A protein surface that mixes oily side chains with charged ones poses a chemical problem: a partner must shield the first kind from water without leaving the second buried and unpaired. The site considered here, on a DUF3168 domain-containing protein from Sphingomonas sanxanigenens, was such a surface, spread mostly across strands and loops.

Target sequence: MEESLRNRLLAYADLSALVARRIWWIDRPQGSSLPALTLQLISPNRTYTLDGPSGFYGPRVQFDSWGASYADAKLVSRIVTAAVELPATADGIRFDAGFIDSERDMPITDIPGGGKAYRVSQDFFVWWKPQS

Starting sequence of the 94-residue minibinder: SIEVVKRKVRELEERLERLRRFLEEIKRLEAAGGDPEEIERRKREFREVAKALIEEQFRVFAELLQLRGAPGFEEVYEQLRIRMRAAMSLVEQL

The two are predicted to dock like this:
């Protein structure tokens, strides 16, 4: 699911126009440019995404939209919302229209080597299943 | 049409309420020291019912998104989003 989610996001033209191929799971590579998008599965306190056939294929995913300014980060976050709400298929995985759970503006982060990074963090419910 | 989606959203609300009561019953049995095997059986059933509800919520949400711009869209969007979040929250409480 993780690689498929990344691939469908890369294929969303409005997002690629902002972040190019700068979409990573967990963390950004050192020295990478802004704006960018990072993804993290929210580790459940419960087994929300457990039980393959009888369970839920709808994990909560944290999308961090990074920008060199607040406006850039916010713009990326709005495009991410549009992308996640659009049903898509990638790598034999069907993604239904996802929806936002929460959004928050993160404190400004200093980048090693200078500059500042702004981050808008959004939690989305991402519903997926094998393409049938 | 948006009126068809509004009807579906109302039906989903009724299912969500039934699911909430189902969770409450399971929690009550746990608190009363009920039979662990019966409680686990009920939890499995709860997960199946919740899965079916959440899947339909996502399908209806996709239908709604195709109607962006229609009168009343924003209100229905927020109503459905809140209910989808609530369904996920019930599963997390299990």
């Amino acid at each position: 699911m993780e690689e498929s989610l990344r691939n469908r996001l890369l294929a969303y033209a409005d997002l690629s126009a902002l972040v190019a191929r700068r979409i990573w799971w967990i963390d950004r590579p050192q020295g990478s440019s802004l704006p960018a998008l990072t993804l993290q599965l929210i580790s459940p306190n419960r087994t929300y995404t457990l039980d393959g056939p009888s369970g839920f294929y709808g994990p909560r995913v944290q999308f961090d939209s990074w920008g060199a300014s607040y406006a850039d980060a916010k713009l990326v976050s709005r495009i991410v919302t549009a992308a996640v709400e659009l049903p898509a298929t990638a790598d034999g995985i069907r993604f239904d229209a996802g929806f936002i759970d929460s959004e928050r503006d993160m404190p400004i982060t200093d980048i090693p080597g200078g500059g500042k990074a702004y981050r808008v963090s959004q939690d989305f419910f991402v519903w997926w299943k094998p393409q049938s | 049409s948006i009126e068809v989606v509004k009807r579906k959203v109302r039906e989903l609300e009724e299912r969500l309420e039934r699911l909430r009561r189902f969770l409450e019953e399971i929690k009550r049995l746990e608190a009363a020291g009920g039979d662990p095997e019966e409680i686990e059986r009920r939890k499995r059933e709860f997960r199946e019912v919740a899965k079916a509800l959440i899947e339909e919520q996502f399908r209806v949400f996709a239908e709604l998104l195709q109607l962006r711009g229609a009168p009343g869209f924003e209100e229905v969007y927020e109503q459905l989003r809140i209910r989808m979040r609530a369904a996920m929250s019930l599963v997390e409480q299990l």

Every structure and binding outcome below came from computation, and none was measured. The binder met the target mainly through its second and third helices, which lay across the target's Phe56, Phe99, Phe125 and Trp127 and reached the acidic Glu85 and Asp101. Each candidate was made from the current lead, initially the starting design, and compared with it.

## Candidate 1: binder Arg81

Arg81, in the third helix, rested against the target's Ile100. Per the model, binding after the swap of Arg81 to Asn moved neither up nor down, and the lead was unchanged. Asn81 hydrogen-bonded to the backbone of Ile100, while the binder's Arg85 gained contact with target Phe99. These additions may have offset the lost packing.

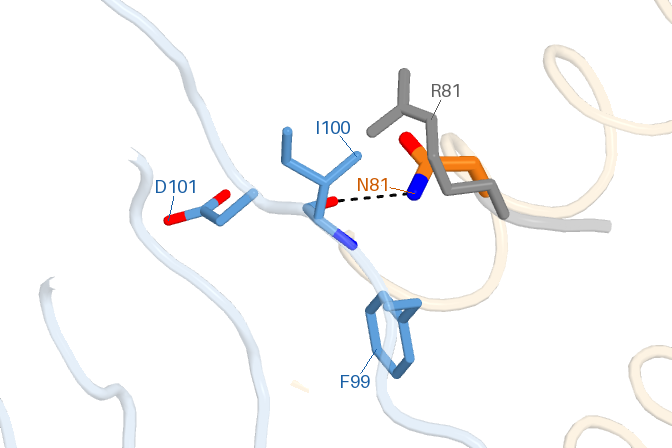
Binder Arg81 to Asn near target Phe99, Ile100 and Asp101, with the old side chain gray, the new one orange and target residues blue. Here and below, any dashes link polar atoms that lie close in one sampled model; the discussion ignores those that don't recur across predictions.

## Candidate 2: binder Leu65 and Met84

Leu65 to Gln was combined with Met84 to Tyr. The leucine had touched the target's Glu85, and the methionine its Phe99. Put simply, the pair was predicted to make the binder stick less tightly, and it was dropped. The complex could not be modelled with confidence. Added polarity at 65 or a rigid ring at 84 could have been responsible.

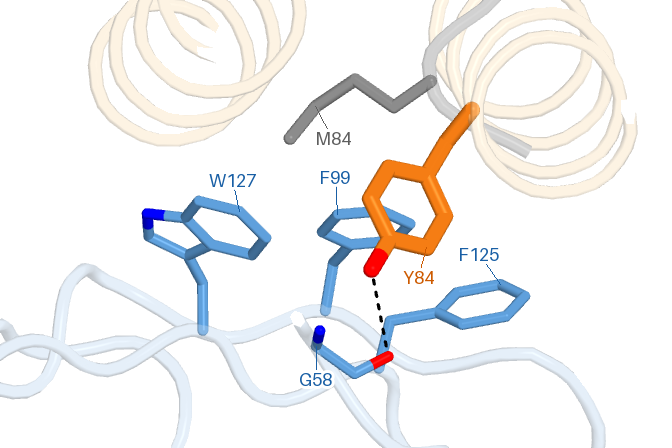
Binder Met84 to Tyr, with target Gly58, Phe99, Phe125 and Trp127.

## Candidate 3: binder Ala62

Ala62, in the second helix, had no consistent contact with the target. Compared with the current lead, Ala62 to Gln was predicted to preserve affinity, and it was not adopted. The longer side chain reached target Pro87, but the binder's Phe58 lost contact with target Ala97, as did its Tyr77 with target Glu85 in packing. One contact had apparently been traded for others.

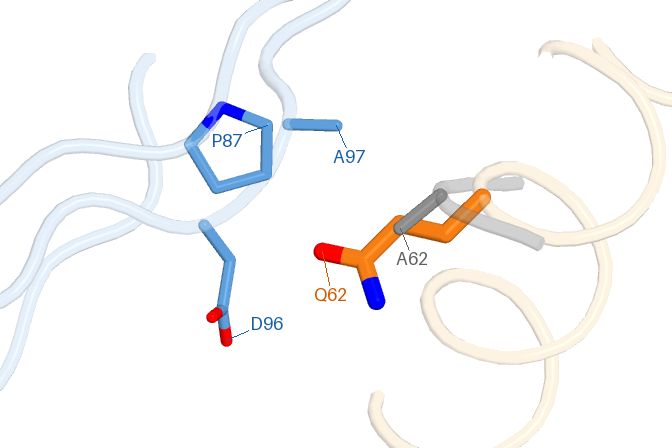
Binder Ala62 to Gln beside target Pro87, Asp96 and Ala97.

## Candidate 4: binder Arg68

Arg68, in the loop between the contacting helices, formed a salt bridge with the target's Glu85. Modelled binding moved downward after the swap of Arg68 to Ala, so the arginine stayed. No reliable pose emerged, but alanine has neither the reach nor the charge to pair with glutamate, which suggested that the bridge mattered.

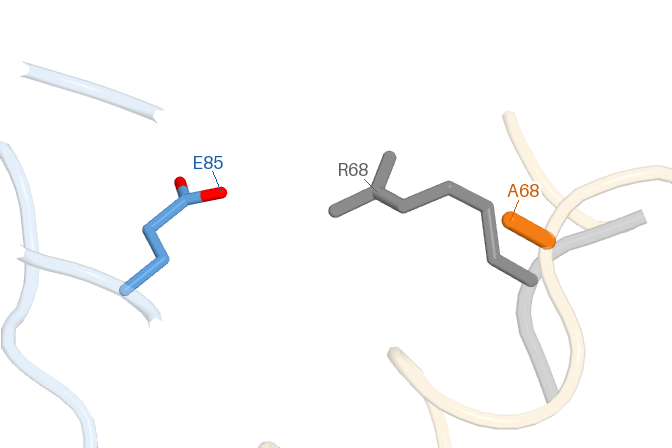
Binder Arg68 to Ala, with target Glu85.

## Candidate 5: binder Met84

Met84, which lay against the target's Phe99, was now changed alone. Met84 to Asn was predicted to loosen the binder's hold and was discarded. The binder's placement was uncertain. A short polar amide was probably a poor substitute for a flexible, nonpolar chain that could mold itself to an aromatic ring.

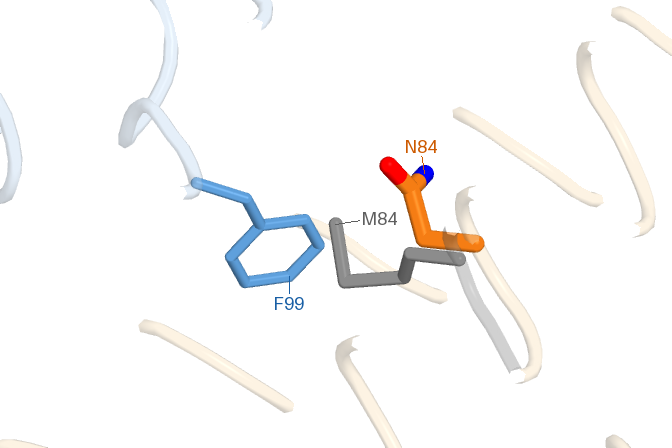
Binder Met84 to Asn next to target Phe99.

## Candidate 6: binder Lys51 and Leu94

Lys51 to Arg came with Leu94 to Tyr. Lys51, in the second helix, had touched the target's Ser54 and Phe56, whereas the terminal Leu94 had no lasting contact. Together the swaps were predicted to preserve affinity, and neither was kept. Arg51 lay against target Leu50 and hydrogen-bonded to the backbone of target Asp51, seemingly an even exchange. Tyr94 found no steady partner.

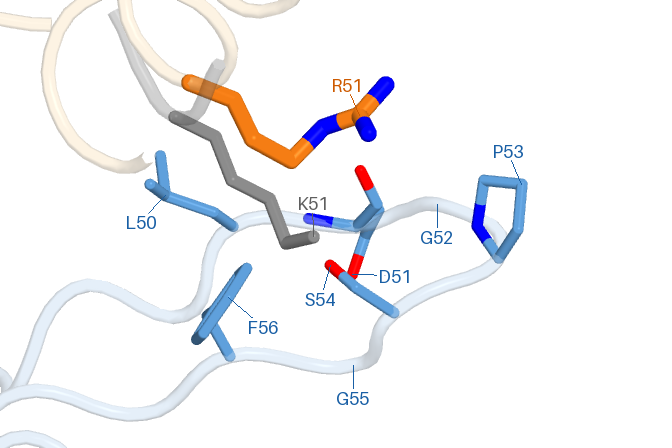
Binder Lys51 to Arg along the target segment from Leu50 to Phe56.

## Candidate 7: binder Glu55

Glu55, in the second helix, made no steady contact with the target. Per the model, binding fell after the swap of Glu55 to Phe, and the lead stood. With no dependable structure, the contacts offered no explanation. Simply adding a ring near the target's aromatic residues had not been enough.

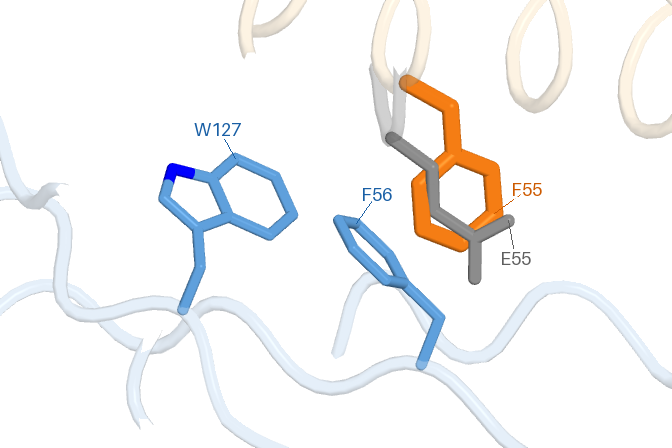
Binder Glu55 to Phe near target Phe56 and Trp127.

## Candidate 8: binder Phe58

Phe58, in the second helix, packed against the target's Ala97, Phe99 and Trp127. Put simply, Phe58 to Glu made the binder stick more tightly in the prediction, and this candidate became the current lead. Glu58 touched target Asp96 and Ala97 and hydrogen-bonded to the Ala97 backbone, while the binder's Met88 lost contact with target Phe99. The gain was surprising, since an acid now sat beside an acid. The hydrogen bond may have helped, or the ring may have been too bulky for its space.

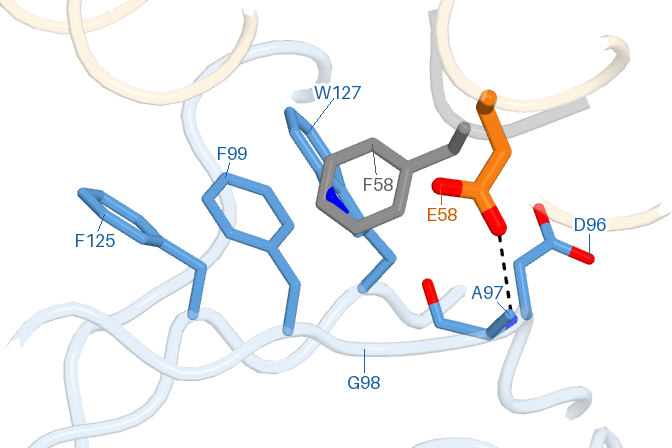
Binder Phe58 to Glu among target Asp96, Ala97, Gly98, Phe99, Phe125 and Trp127.

## Candidate 9: binder Ile54 and Phe61

Ile54 to Val and Phe61 to Met both lay in the second helix. In the current lead, Ile54 touched the target's Phe56 and Trp127, and Phe61 its Glu85, Ala97 and Phe99. The pair was predicted to reduce affinity sharply and was rejected. No trustworthy pose was obtained. Both swaps trimmed nonpolar bulk and plausibly left gaps, although their effects could not be separated.

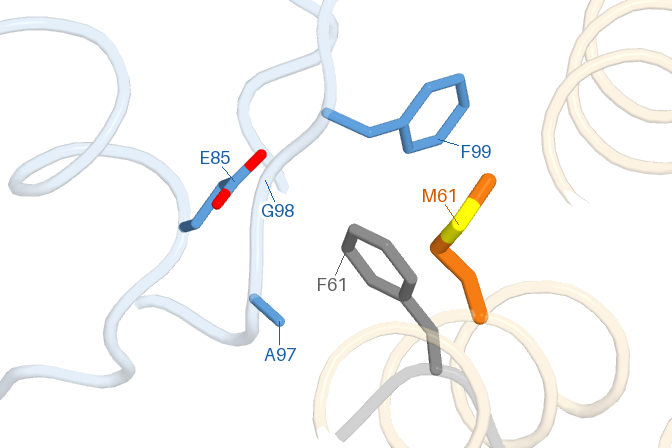
Binder Phe61 to Met, with target Glu85, Ala97, Gly98 and Phe99.

## Candidate 10: binder Glu58

Glu58 touched the target's Asp96 and Ala97 and bonded to the latter's backbone. Computed binding moved upward after the swap of Glu58 to Leu, giving a new lead. Leu58 packed against target Phe56, Asp96, Phe99 and Trp127. The binder's Met88 regained target Phe99, and its Glu55 now touched target Phe56 and formed a salt bridge with target Lys129. Leucine probably supplied the nonpolar surface that glutamate lacked without the bulk of phenylalanine.

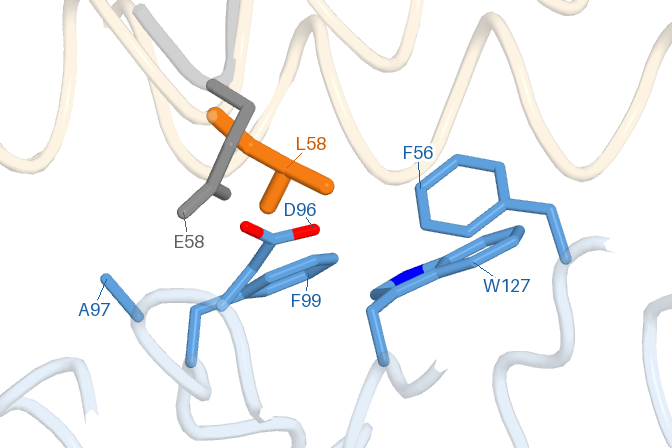
Binder Glu58 to Leu amid target Phe56, Asp96, Ala97, Phe99 and Trp127.

## Candidate 11: binder Leu58 and Arg81

Leu58 to Gln was paired with Arg81 to Asp. Leu58 had contacted the target's Phe56, Asp96, Phe99 and Trp127, and Arg81 its Ile100. The resulting binder was predicted to stick far less tightly and was set aside. Its position on the target was unresolved. Glutamine may have sacrificed leucine's packing, and aspartate may have been repelled by target Asp101, but neither swap was tested alone.

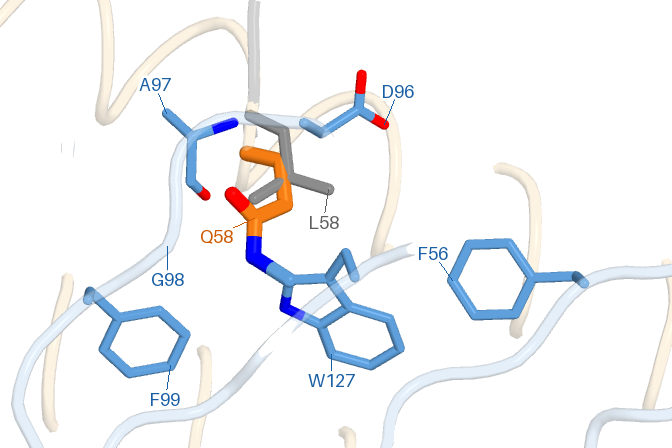
Binder Leu58 to Gln, with target Phe56, Asp96, Ala97, Gly98, Phe99 and Trp127.

## Candidate 12: binder Lys51 and Val91

Lys51 to Phe accompanied Val91 to Ile. In the current lead, Lys51 touched the target's Leu50 and formed a salt bridge with its Asp51, while Val91, in the third helix, also touched Leu50. The pair was predicted to enhance affinity, and both swaps were carried forward.

Phe51 spread across the target loop from Leu50 through Pro53 and reached Phe56 and Trp127, while Ile91 stayed on Leu50. The binder's Ile54 and Arg85 lost packing against target Phe56 and Asp101, respectively. Broad ring contact may have outweighed these losses and the salt bridge, though this candidate alone could not assign the credit.

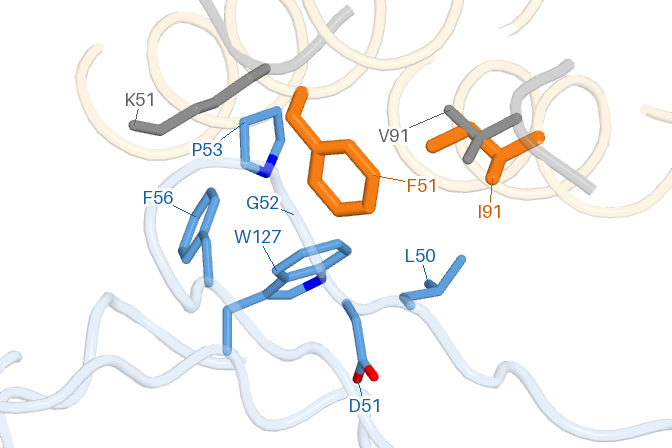
Binder Lys51 to Phe and Val91 to Ile, with target Leu50 through Pro53, Phe56 and Trp127.

## Candidate 13: binder Phe51

Phe51 covered the target's loop and adjoining aromatic residues. Per the model, binding after the swap of Phe51 to Gln moved downward, so phenylalanine remained. Gln51 touched only target Leu50 and Phe56. Farther away, the binder's Tyr77 stopped packing on target Glu85, and its Arg81 lost a hydrogen bond that the lead made to the target's Ile100 backbone. Because Ile91 was still present, the decline pointed to a contribution from the ring itself.

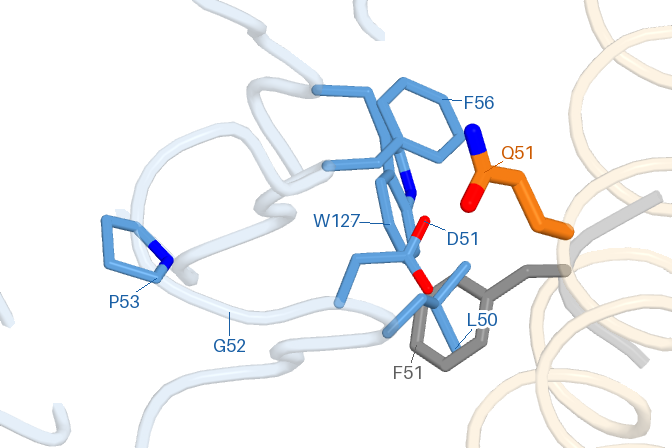
Binder Phe51 to Gln beside target Leu50 through Pro53, Phe56 and Trp127.

## Candidate 14: binder Arg47

Arg47, in the second helix, hydrogen-bonded to the backbone of the target's Asp51. With Arg47 to Leu, the binder was expected to stick much as before, and the lead was retained. Leu47 only grazed target Leu50, while the binder's Met88 and Glu92 picked up target Thr47 and Arg46, respectively. The hydrogen bond appeared dispensable, or else these contacts compensated.

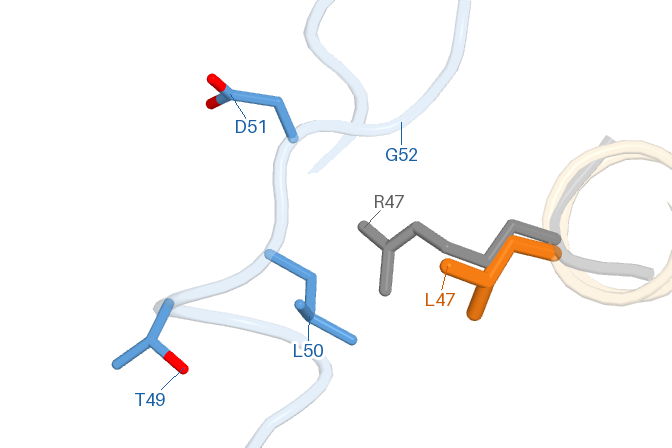
Binder Arg47 to Leu near target Thr49, Leu50, Asp51 and Gly52.

## Candidate 15: binder Glu55 and Phe61

Glu55 to Arg was combined with Phe61 to Tyr. Glu55 had touched the target's Phe56 and paired with its Lys129, and Phe61 had rested on its Ala97 and Phe99. Relative to the current lead, the swaps were predicted to reduce affinity greatly, and both were dropped.

Arg55 still touched Phe56 but brought a positive charge close to Lys129. Tyr61 kept its packing and added hydrogen bonds to target Glu85 and the Gly98 backbone. Elsewhere, the binder's Leu58 left target Phe99, Tyr77 lost packing on target Glu85, and Arg81 shifted from target Ile100 to Phe99. Charge repulsion was a plausible cause, but the added hydroxyl might also have disturbed the fit.

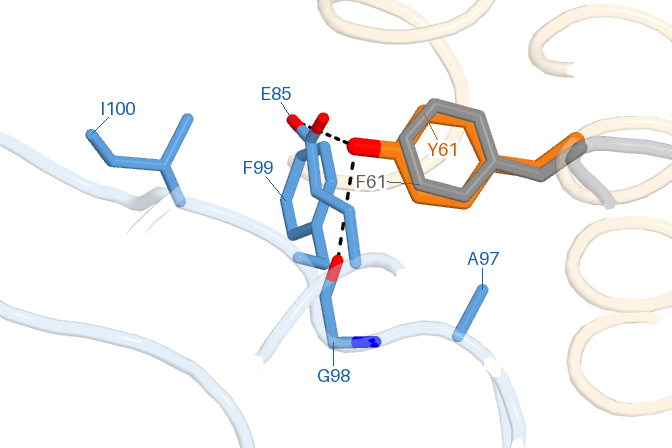
Binder Phe61 to Tyr, with target Glu85, Ala97, Gly98, Phe99 and Ile100.

## Candidate 16: binder Phe51

Phe51 spanned the target's Leu50 through Pro53, along with Phe56 and Trp127. Modelled binding neither rose nor fell after the swap of Phe51 to Tyr, leaving the lead in place. Tyr51 gave up the first part of the loop but kept Pro53, Phe56 and Trp127. These ring-shaped side chains, which stack well with aromatics, were likely the partners that mattered most.

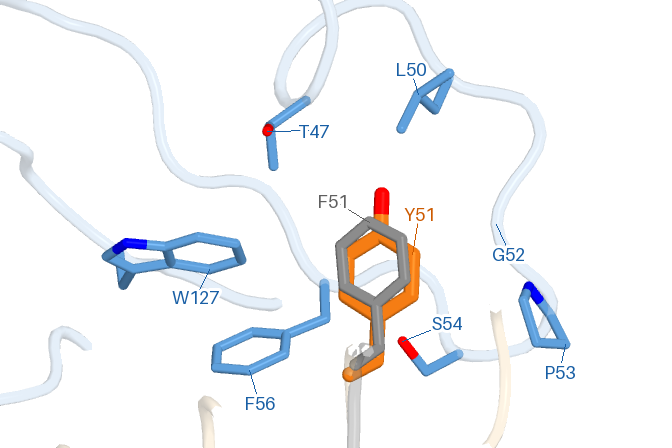
Binder Phe51 to Tyr among target Thr47, Leu50, Gly52, Pro53, Ser54, Phe56 and Trp127.

## Candidate 17: binder Arg85

Arg85, in the third helix, touched the target's Phe125 and bridged to its Asp101, but also lay near its like-charged Arg60. Put simply, Arg85 to Ile was predicted to leave the binder sticking as before, and it was not taken up. Ile85 packed on target Phe99 and Phe125, while the binder's Tyr77 lost packing on target Glu85. Removing both an attraction and a repulsion, with some added nonpolar contact, may have balanced out.

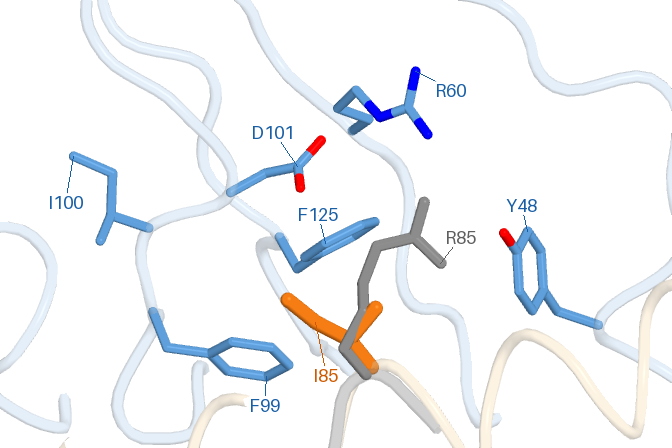
Binder Arg85 to Ile, with target Tyr48, Arg60, Phe99, Ile100, Asp101 and Phe125.

## Candidate 18: binder Arg68

Arg68 still formed its salt bridge with the target's Glu85. Compared with the current lead, Arg68 to Trp was predicted to reduce affinity severely, and it was rejected. Trp68 made no stable contact with the target, and the binder's Leu58 and Arg81 lost hold of target Phe99 and Ile100, respectively. Since both a small and a large neutral replacement had fared poorly, the charge pair probably helped seat the wider interface.

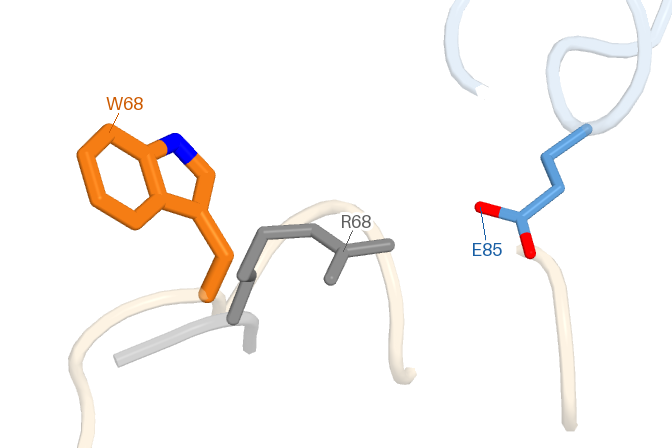
Binder Arg68 to Trp, with target Glu85.

## Candidate 19: binder Phe51

Phe51 lay over the target's loop, Phe56 and Trp127. Per the model, binding dropped steeply after the swap of Phe51 to Asn, and the lead was kept. Asn51 only touched target Leu50 and hydrogen-bonded to the backbone of target Asp51. The binder's Ile54 regained target Phe56, but Leu58 lost target Phe99 and Arg81 lost its bond to the target's Ile100 backbone. Shorter than glutamine, asparagine presumably replaced even less of the ring's surface.

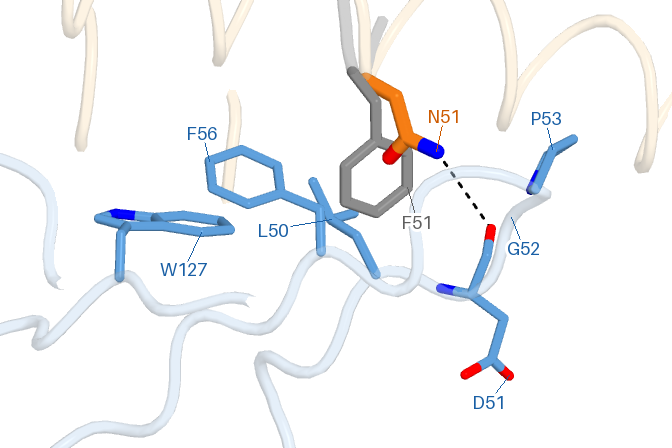
Binder Phe51 to Asn beside target Leu50 through Pro53, Phe56 and Trp127.

## The resulting design

The best design overall was candidate 12, which carried Lys51 to Phe, Phe58 to Leu and Val91 to Ile. Its interface was modelled with confidence, and it was predicted to bind far better than the starting design.

Final sequence: SIEVVKRKVRELEERLERLRRFLEEIKRLEAAGGDPEEIERRKREFREVAFALIEEQLRVFAELLQLRGAPGFEEVYEQLRIRMRAAMSLIEQL

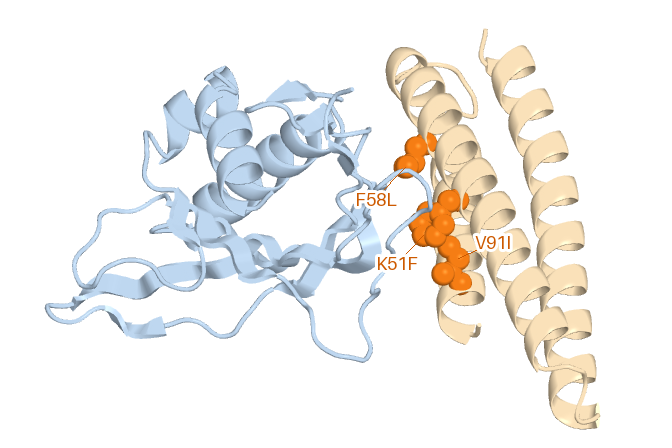
The whole final complex, with the target pale blue, the binder pale orange and side chains that differ from the start as orange spheres.

## What the target wanted

The predictions favored well-fitted nonpolar side chains over the target's aromatic patch. Binder position 51 did best with Phe or Tyr against target Pro53, Phe56 and Trp127, and position 58 with Leu, which outperformed both Glu and the larger Phe. Binder Ile54, Phe61, Met84 and Met88 completed the cover over target Trp127, Phe99 and Phe125, and Ile91 rested on target Leu50. Of these supporting residues, only Met84 was changed alone.

Around that patch, the predictions favored binder Arg68 opposite target Glu85 and, less certainly, binder Glu55 opposite target Lys129. Binder positions 47, 62, 81 and 85 each tolerated a different side chain without gain. The choices to avoid were amides at 51, Asn at 84, Phe at 55, loss of the charge at 68 and, on the evidence of paired swaps only, trimming 54 and 61 together or placing a positive charge beside target Lys129.